Designing a minibinder against a Bacillales cytotoxin

Let's begin with the surface that the binder covers. Our target, a cytotoxin from Bacillales, presents an exposed strand edge beside a pair of helices, with hydrophobic side chains in the middle of the patch and charged ones around it. A 68-residue minibinder lays its first helix across this patch and pairs its third strand with the target's strand. All structures and binding effects here come from computation, and none has been measured.

The target sequence: MAYQLDITNRFRRSYTKLSPELQDAVDDAIRTLANGRPYPVGLRAKKMKGHKFIFEASPTMACRITFEYENPDYMILRNVGEHDVTLKNP

The starting binder: SREAEEAVSILLKIAGIALPEERLAALRELANLSGREREFEVEVSHKGKIVRLVIRRGRYRVEVSPAQ

Predicted complex (target, then binder):
């Protein structure tokens, strides 16, 4: 992987509430993101509007992951879950 | 703490690290005993990889590198 992983307590709490199927989809998205750019178009990875350092990606149509990068090689997973709730609390 | 124990399980799952059950249980117990205010760091060898876990309140990390 191009990036090592760091998770926050918010990510941990949100992740544990997800169904096992959704957790597996989230895991696959994280592994893809951790390999570095370019990302598959289907992940819809992009910088969040109004934030300088927070990115979002879509493991599924209804689910979002928020994350940021920390130099030199860390990816920090910030939150995960339903679109509206997750993007309101990135 | 239980938070640290959960974080270890999540990180190992995402990183694809399947430790033997006894080693996993010992690691989870160490994570459970880690203080809420203290950083805890452990390194394990697994299938030609070195897995370093850094556990502290609010942040949890996994680093995977080749052994030797």
């Amino acid at each position: 992987m191009a990036y090592q992983l760091d998770i926050t307590n918010r990510f941990r709490r949100s992740y544990t509430k997800l169904s096992p199927e959704l957790q597996d989809a989230v895991d696959d998205a994280i592994r893809t993101l951790a390999n570095g750019r370019p990302y598959p178009v289907g992940l819809r990875a992009k910088k969040m509007k109004g934030h300088k350092f927070i990115f979002e990606a879509s493991p599924t149509m209804a689910c979002r992951i928020t994350f940021e990068y920390e130099n030199p090689d860390y990816m920090i997973l910030r939150n995960v879950g339903e679109h509206d709730v997750t993007l309101k609390n990135p | 703490s239980r938070e640290a124990e959960e974080a270890v399980s999540i990180l190992l799952k995402i990183a694809g690290i399947a430790l033997p059950e006894e080693r996993l249980a010992a690691l989870r117990e160490l994570a459970n005993l880690s203080g809420r205010e203290r950083e805890f760091e452990v390194e394990v060898s697994h299938k030609g990889k070195i897995v370093r876990l850094v556990i502290r309140r609010g942040r949890y990390r996994v680093e995977v590198s080749p052994a030797q």

Each mutant is made from the best design so far, which we call the parent, and is compared with it. Changes are always in the binder, and target residues are labelled as such.

1. We start with A18D/V62I. A18 sits in a loop without lasting target contact, while V62, in the third strand, pairs its backbone with target L5. The mutant is predicted to bind more strongly than the parent. D18 stays off the target, and I62 keeps the pairing while adding side-chain contact with target L5. The extra hydrophobic bulk plausibly helps, although the two changes are not tested separately. Both are carried forward.

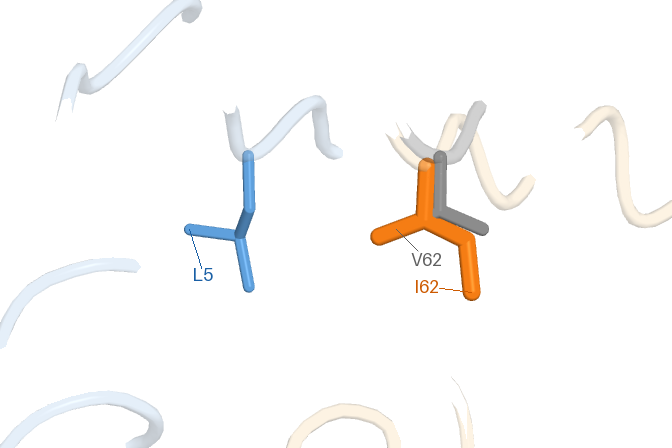
V62I beside target L5, with the old side chain in gray, the new one in orange and the target in blue. Here and below, any dashes link polar atoms that lie close in one sampled model; the text counts only contacts that most of the models share.

2. Now take A15L/Y60F. A15, in the first helix, grazes target Y3. Y60, in the third strand, lies against target I7 and N9 and hydrogen-bonds to the latter. The predicted outcome is a loss of affinity, so we keep the parent. L15 reaches target Y3 and L5, but F60, lacking the hydroxyl, loses the bond to target N9. That unreplaced bond may be the cost, or leucine may crowd its site.

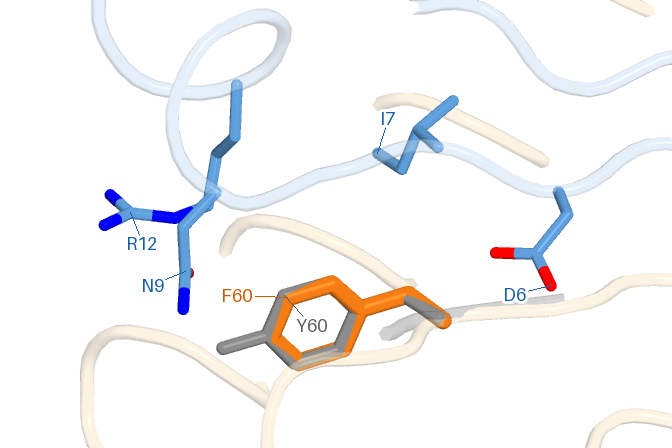
Y60F with target D6, I7, N9 and R12.

3. In E3V/E6D/I62A, the first-helix glutamates both touch target R12, with E6 forming a salt bridge and also reaching target T16. I62 rests on target L5. Applied to the parent, these changes are predicted to be detrimental to binding. V3 and D6 still meet target R12 and the bridge survives, but the contact with target T16 goes, and A62 retains only its backbone pairing. The small alanine may leave a gap beside target L5.

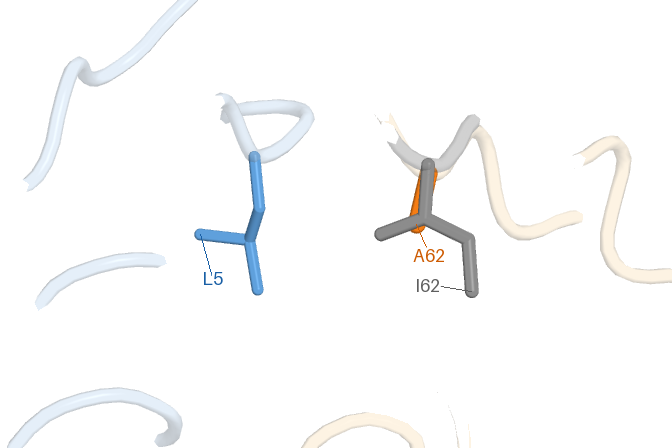
I62A beside target L5.

4. Consider L24E/G58D/Y60F. L24 lies off the interface in the second helix, loop residue G58 brushes target I7, T8 and N9, and Y60 hydrogen-bonds to target N9. The mutant is predicted to perform on par with the parent, which stays. E24 makes no contact and F60 again loses its bond, but D58 engages target N9 through backbone pairing and a further hydrogen bond. One polar contact may be compensating for another.

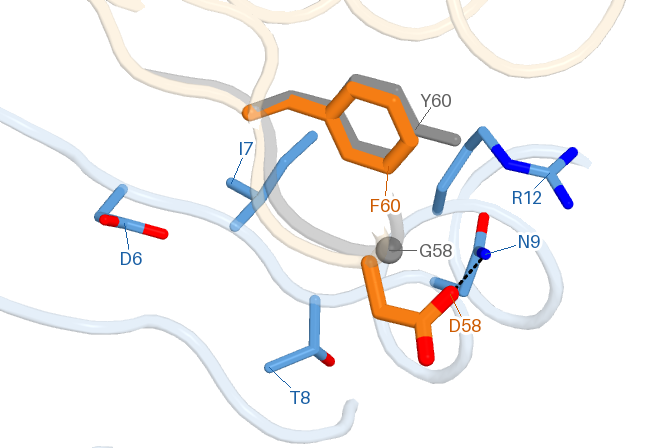
Y60F and G58D with target D6, I7, T8, N9 and R12.

5. Next is K13I/I14E/R61P. In the first helix, K13 forms salt bridges with target D24 and D27 and a hydrogen bond with target Y15, while I14 leans on target I30. R61, in the third strand, contacts target D6 and Y74. The predicted grip loosens greatly. The mutant cannot be placed reliably, so we have no new contacts to read. Chemistry suggests several causes: a lost positive charge, an acid in a hydrophobic site and a proline disrupting the strand.

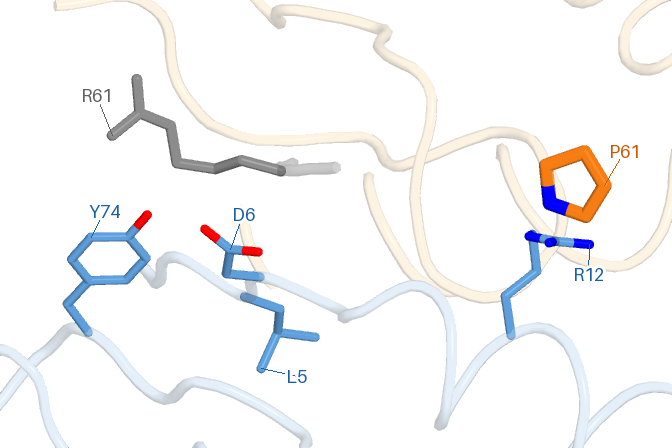
R61P, laid onto the parent's pose, with target L5, D6, R12 and Y74.

6. K13L/V64M changes that same lysine, partner of target Y15, D24 and D27, along with third-strand V64, which pairs with and touches target Y3. In the prediction, this destabilizes the complex. L13 keeps only a backbone hydrogen bond to target R31, and M64 trades target Y3 for a backbone bond to target Q4. Leucine cannot complement the target's acids, which probably contributes.

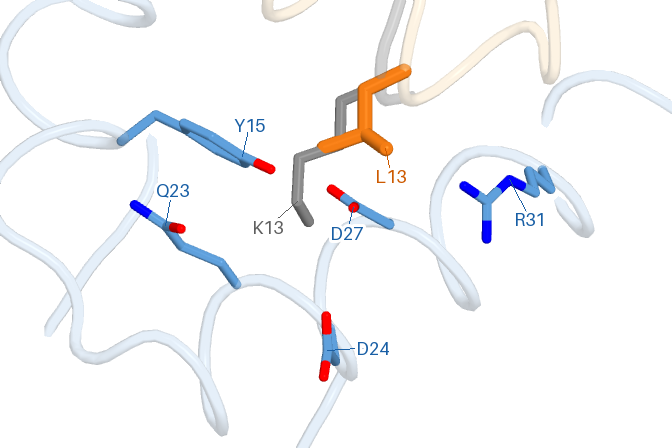
K13L with target Y15, Q23, D24, D27 and R31.

7. With E3K/I62M, we replace the residues lying against target R12 and L5, respectively. The mutant is expected to bind about as strongly as the parent and is not kept. K3 puts a like charge near target R12, and M62 keeps its backbone pairing without the side-chain contact. Meanwhile binder A7, I14 and R59 gain contacts with target I7, D27 and T8, respectively, perhaps offsetting those drawbacks.

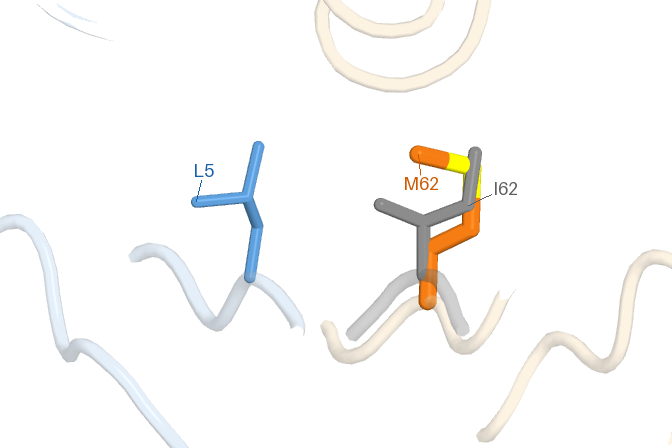
I62M beside target L5.

8. Turn to E3Q/E6Y/E63N. E3 touches target R12, E6 bridges to it, and third-strand E63 rests against target Q4. The prediction is a loss of affinity. The new side chains all still touch these partners, but Y6 gives up the salt bridge and the contact with target T16. Removing negative charge around that arginine is a plausible cause.

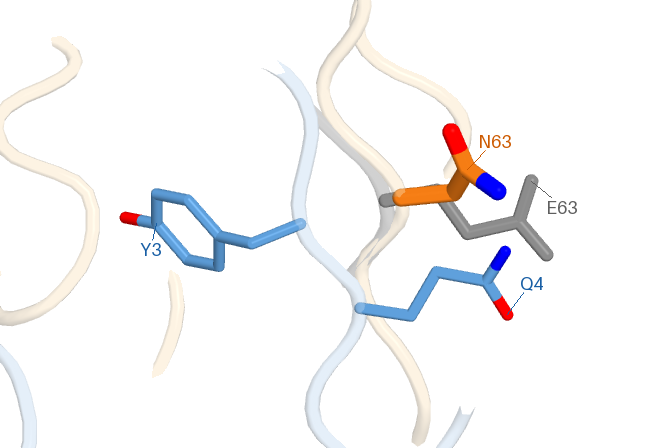
E63N with target Y3 and Q4.

9. R23M/V42I/R57P alters the second helix, the first strand and a loop, at positions with no persistent target contact. Together, the changes are predicted to benefit binding, and this mutant becomes the parent. The new residues also stay off the target, yet binder L11 now meets target L5, and binder R59 meets target T8. The effect seems indirect. Proline might stiffen the loop before the third strand, but we cannot credit any single change.

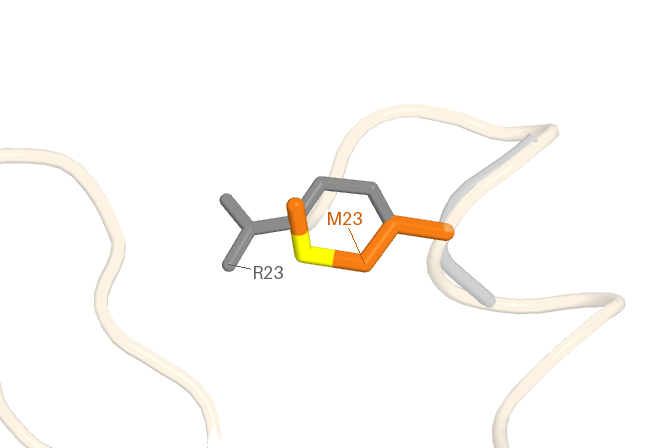
R23M, with no target residue near enough to draw.

10. E41V/L53F changes the first and second strands, where neither residue engages the target. The mutant is computed to perform on par with the parent, which we retain. Neither new side chain reaches the interface, which may explain the tolerance. A salt bridge between binder R56 and target D6 disappears without evident cost.

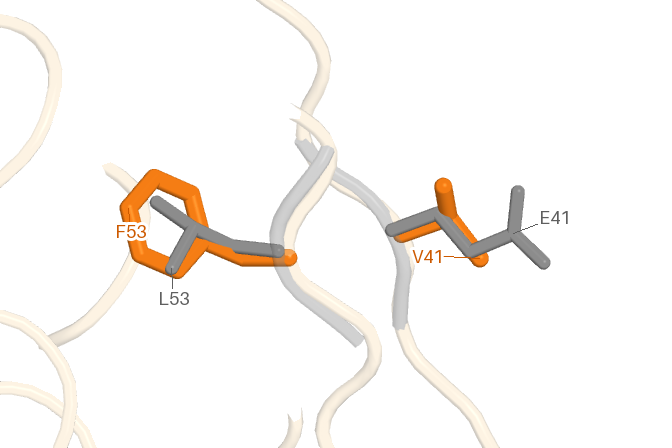
E41V and L53F, with no target residue near enough to draw.

11. In E3T/R56D, E3 touches target R12, and second-strand R56 bridges to target D6. The modelled grip loosens. T3 still touches target R12, but D56 has no partner. Binder R61 also loses its bridge to target D6, and binder R59 shifts from target T8 and I76 toward that aspartate. Since losing the R56 bridge is tolerated in mutant 10, the charge reversal and its effect on neighbours are likelier causes.

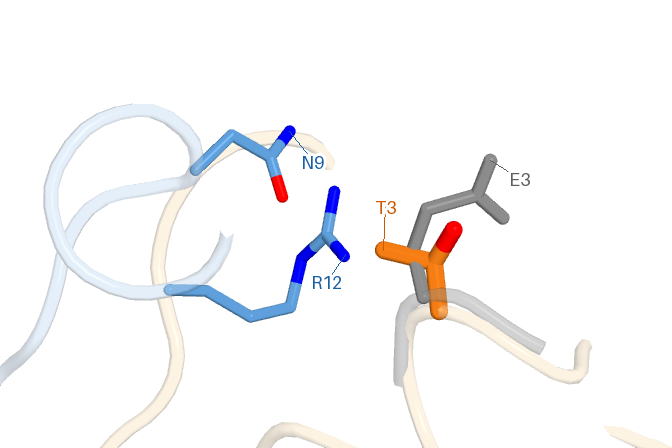
E3T with target N9 and R12.

12. N32A/V54I involves the second helix and second strand, again at positions without sustained target contact. The prediction leaves the complex essentially unchanged in stability, and the parent stays. A32 and I54 make no contact either, so these modest substitutions are presumably absorbed by the fold.

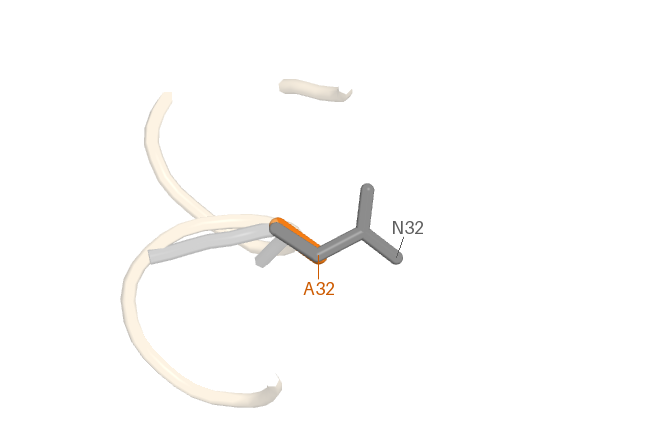
N32A, with no target residue near enough to draw.

13. L11I/I14Y returns us to the first helix, where L11 touches target L5 and I7, and I14 touches target L5 and I30. The mutant is predicted to bind about as strongly as the parent and is not carried forward. I11 loses target L5, while Y14 keeps the hydrophobic contacts and hydrogen-bonds to target D27. The bridges from binder K13 to target D24 and binder R56 to target D6 drop out, so gains and losses may cancel.

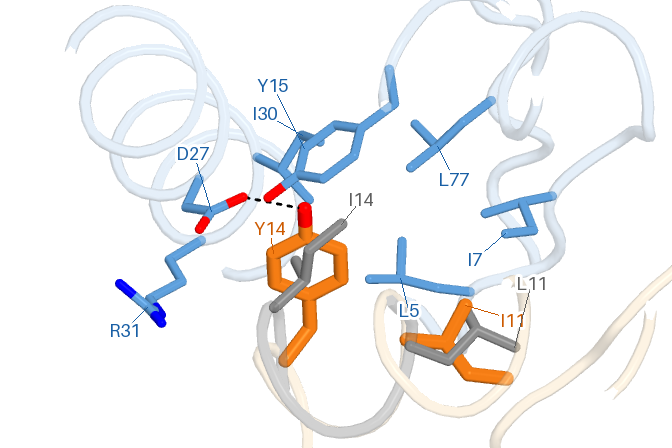
I14Y and L11I with target L5, I7, Y15, D27, I30, R31 and L77.

14. Now consider K13M/R61V/E63A. K13 engages target Y15, D24 and D27, R61 bridges to target D6 and E70, and E63 hydrogen-bonds to target Y74. The computed outcome is a loss of affinity. All those polar bonds vanish, although V61 still touches target D6 and Y74, and A63 touches target Q4. Binder L11 and I14 also leave target L5. Nonpolar contact seems a poor substitute for charge pairing here.

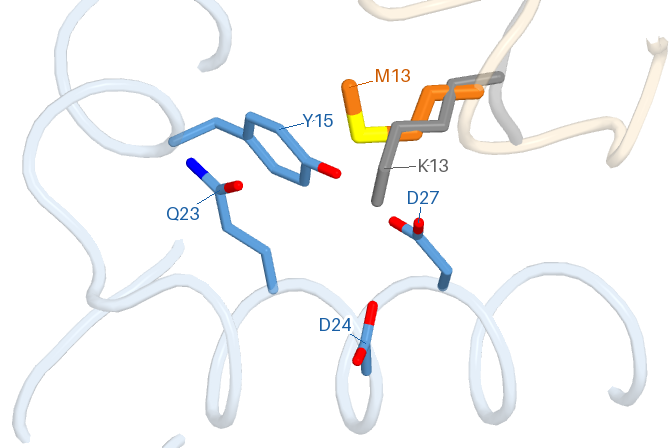
K13M with target Y15, Q23, D24 and D27.

15. In L11F/I14E/R59K, L11 and I14 together cover target L5, I7 and I30. Third-strand R59 bridges to target D6 and E70 and lies against target T8 and I76. These changes are predicted to be severely detrimental to binding, and no trustworthy bound arrangement emerges. I14E is shared with mutant 5, making a buried charge our main suspect, though it is never tested alone.

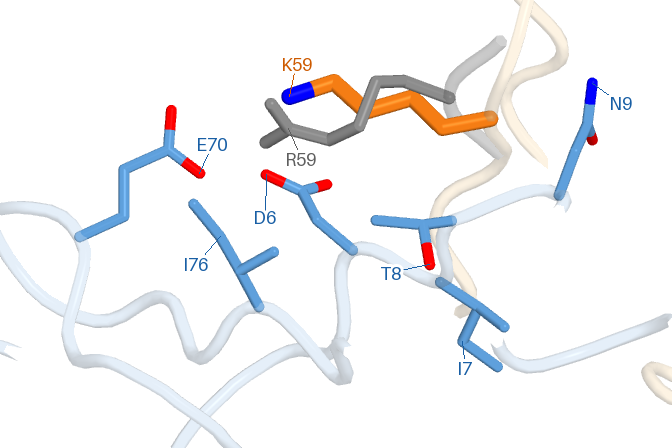
R59K with target D6, I7, T8, N9, E70 and I76.

16. K13W/R61V replaces the lysine bridging to target D24 and D27 and the arginine bridging to target D6 and E70. The mutant is predicted to perform worse than the parent. W13 hydrogen-bonds to target D27 and V61 touches target Q4 and D6, but neither can form a salt bridge. New contacts between the binder's tail and target M1, A2 and Y3 apparently fail to compensate.

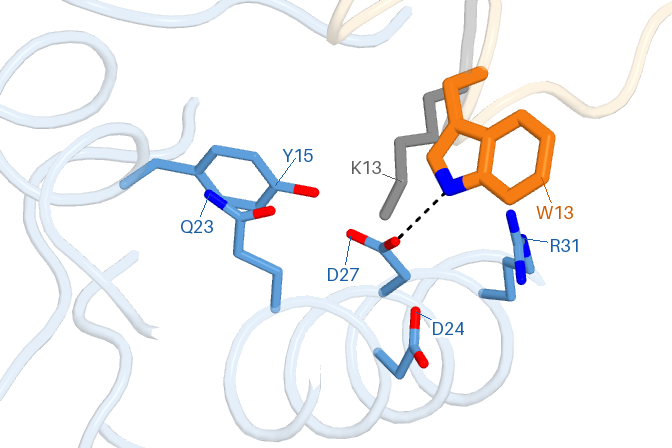
K13W with target Y15, Q23, D24, D27 and R31.

17. In A7G/R61Y, first-helix A7 just skims target I7 and R12, while R61 bridges to target D6 and E70. The predicted grip loosens sharply. G7 remains marginal, and Y61 lies against target D6 and Y74 without the bridges. Binder R56 loses its bridge too. The contacts alone don't explain why this costs more than the mutants containing R61V. Glycine may weaken the helix, or the aromatic ring may fit poorly.

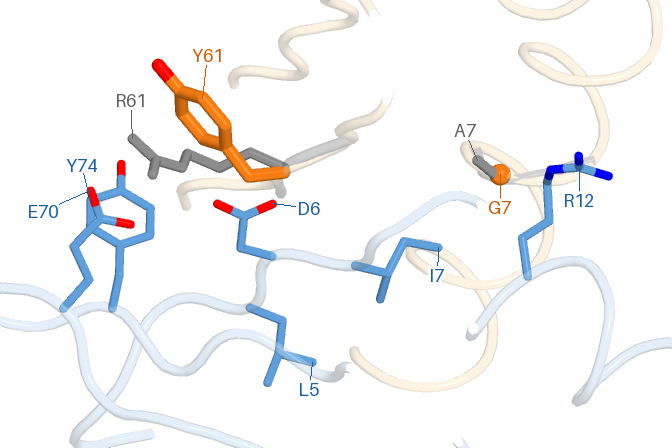
R61Y and A7G with target L5, D6, I7, R12, E70 and Y74.

The best design overall is mutant 9, which carries A18D/R23M/V42I/R57P/V62I relative to the start. It is predicted to bind far better than the starting binder, and its interface is modelled with confidence.

The final sequence: SREAEEAVSILLKIAGIDLPEEMLAALRELANLSGREREFEIEVSHKGKIVRLVIRPGRYRIEVSPAQ

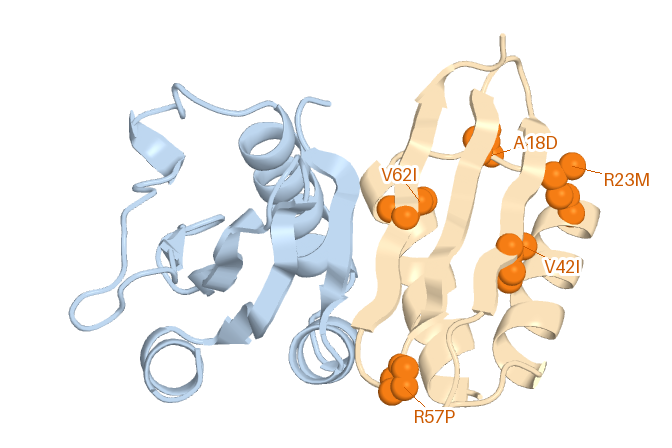
The whole final complex, with the target in pale blue, the binder in pale orange and side chains that differ from the start as orange spheres.

So what does this target want? The predictions favor a binder strand whose backbone, at positions 58, 60 and 62, pairs with target N9, I7 and L5. They favor a sizeable hydrophobic residue at binder position 62, such as isoleucine, and a hydrogen-bond partner for target N9, such as binder Y60. Alongside, binder I10, L11 and I14 cover the hydrophobic middle, with isoleucine at 11 and tyrosine at 14 tolerated together.

Around that middle, the predictions favor complementary charge: binder K13 facing target D24 and D27, binder R59 and R61 facing target D6 and E70, and binder E6 facing target R12. Because the changes come in groups, the cautions are inferences. In the binder, avoid removing the positive charge at 13 or 61, placing an acid at 14 or 56, or putting proline in the pairing strand or glycine in the middle of the contact helix.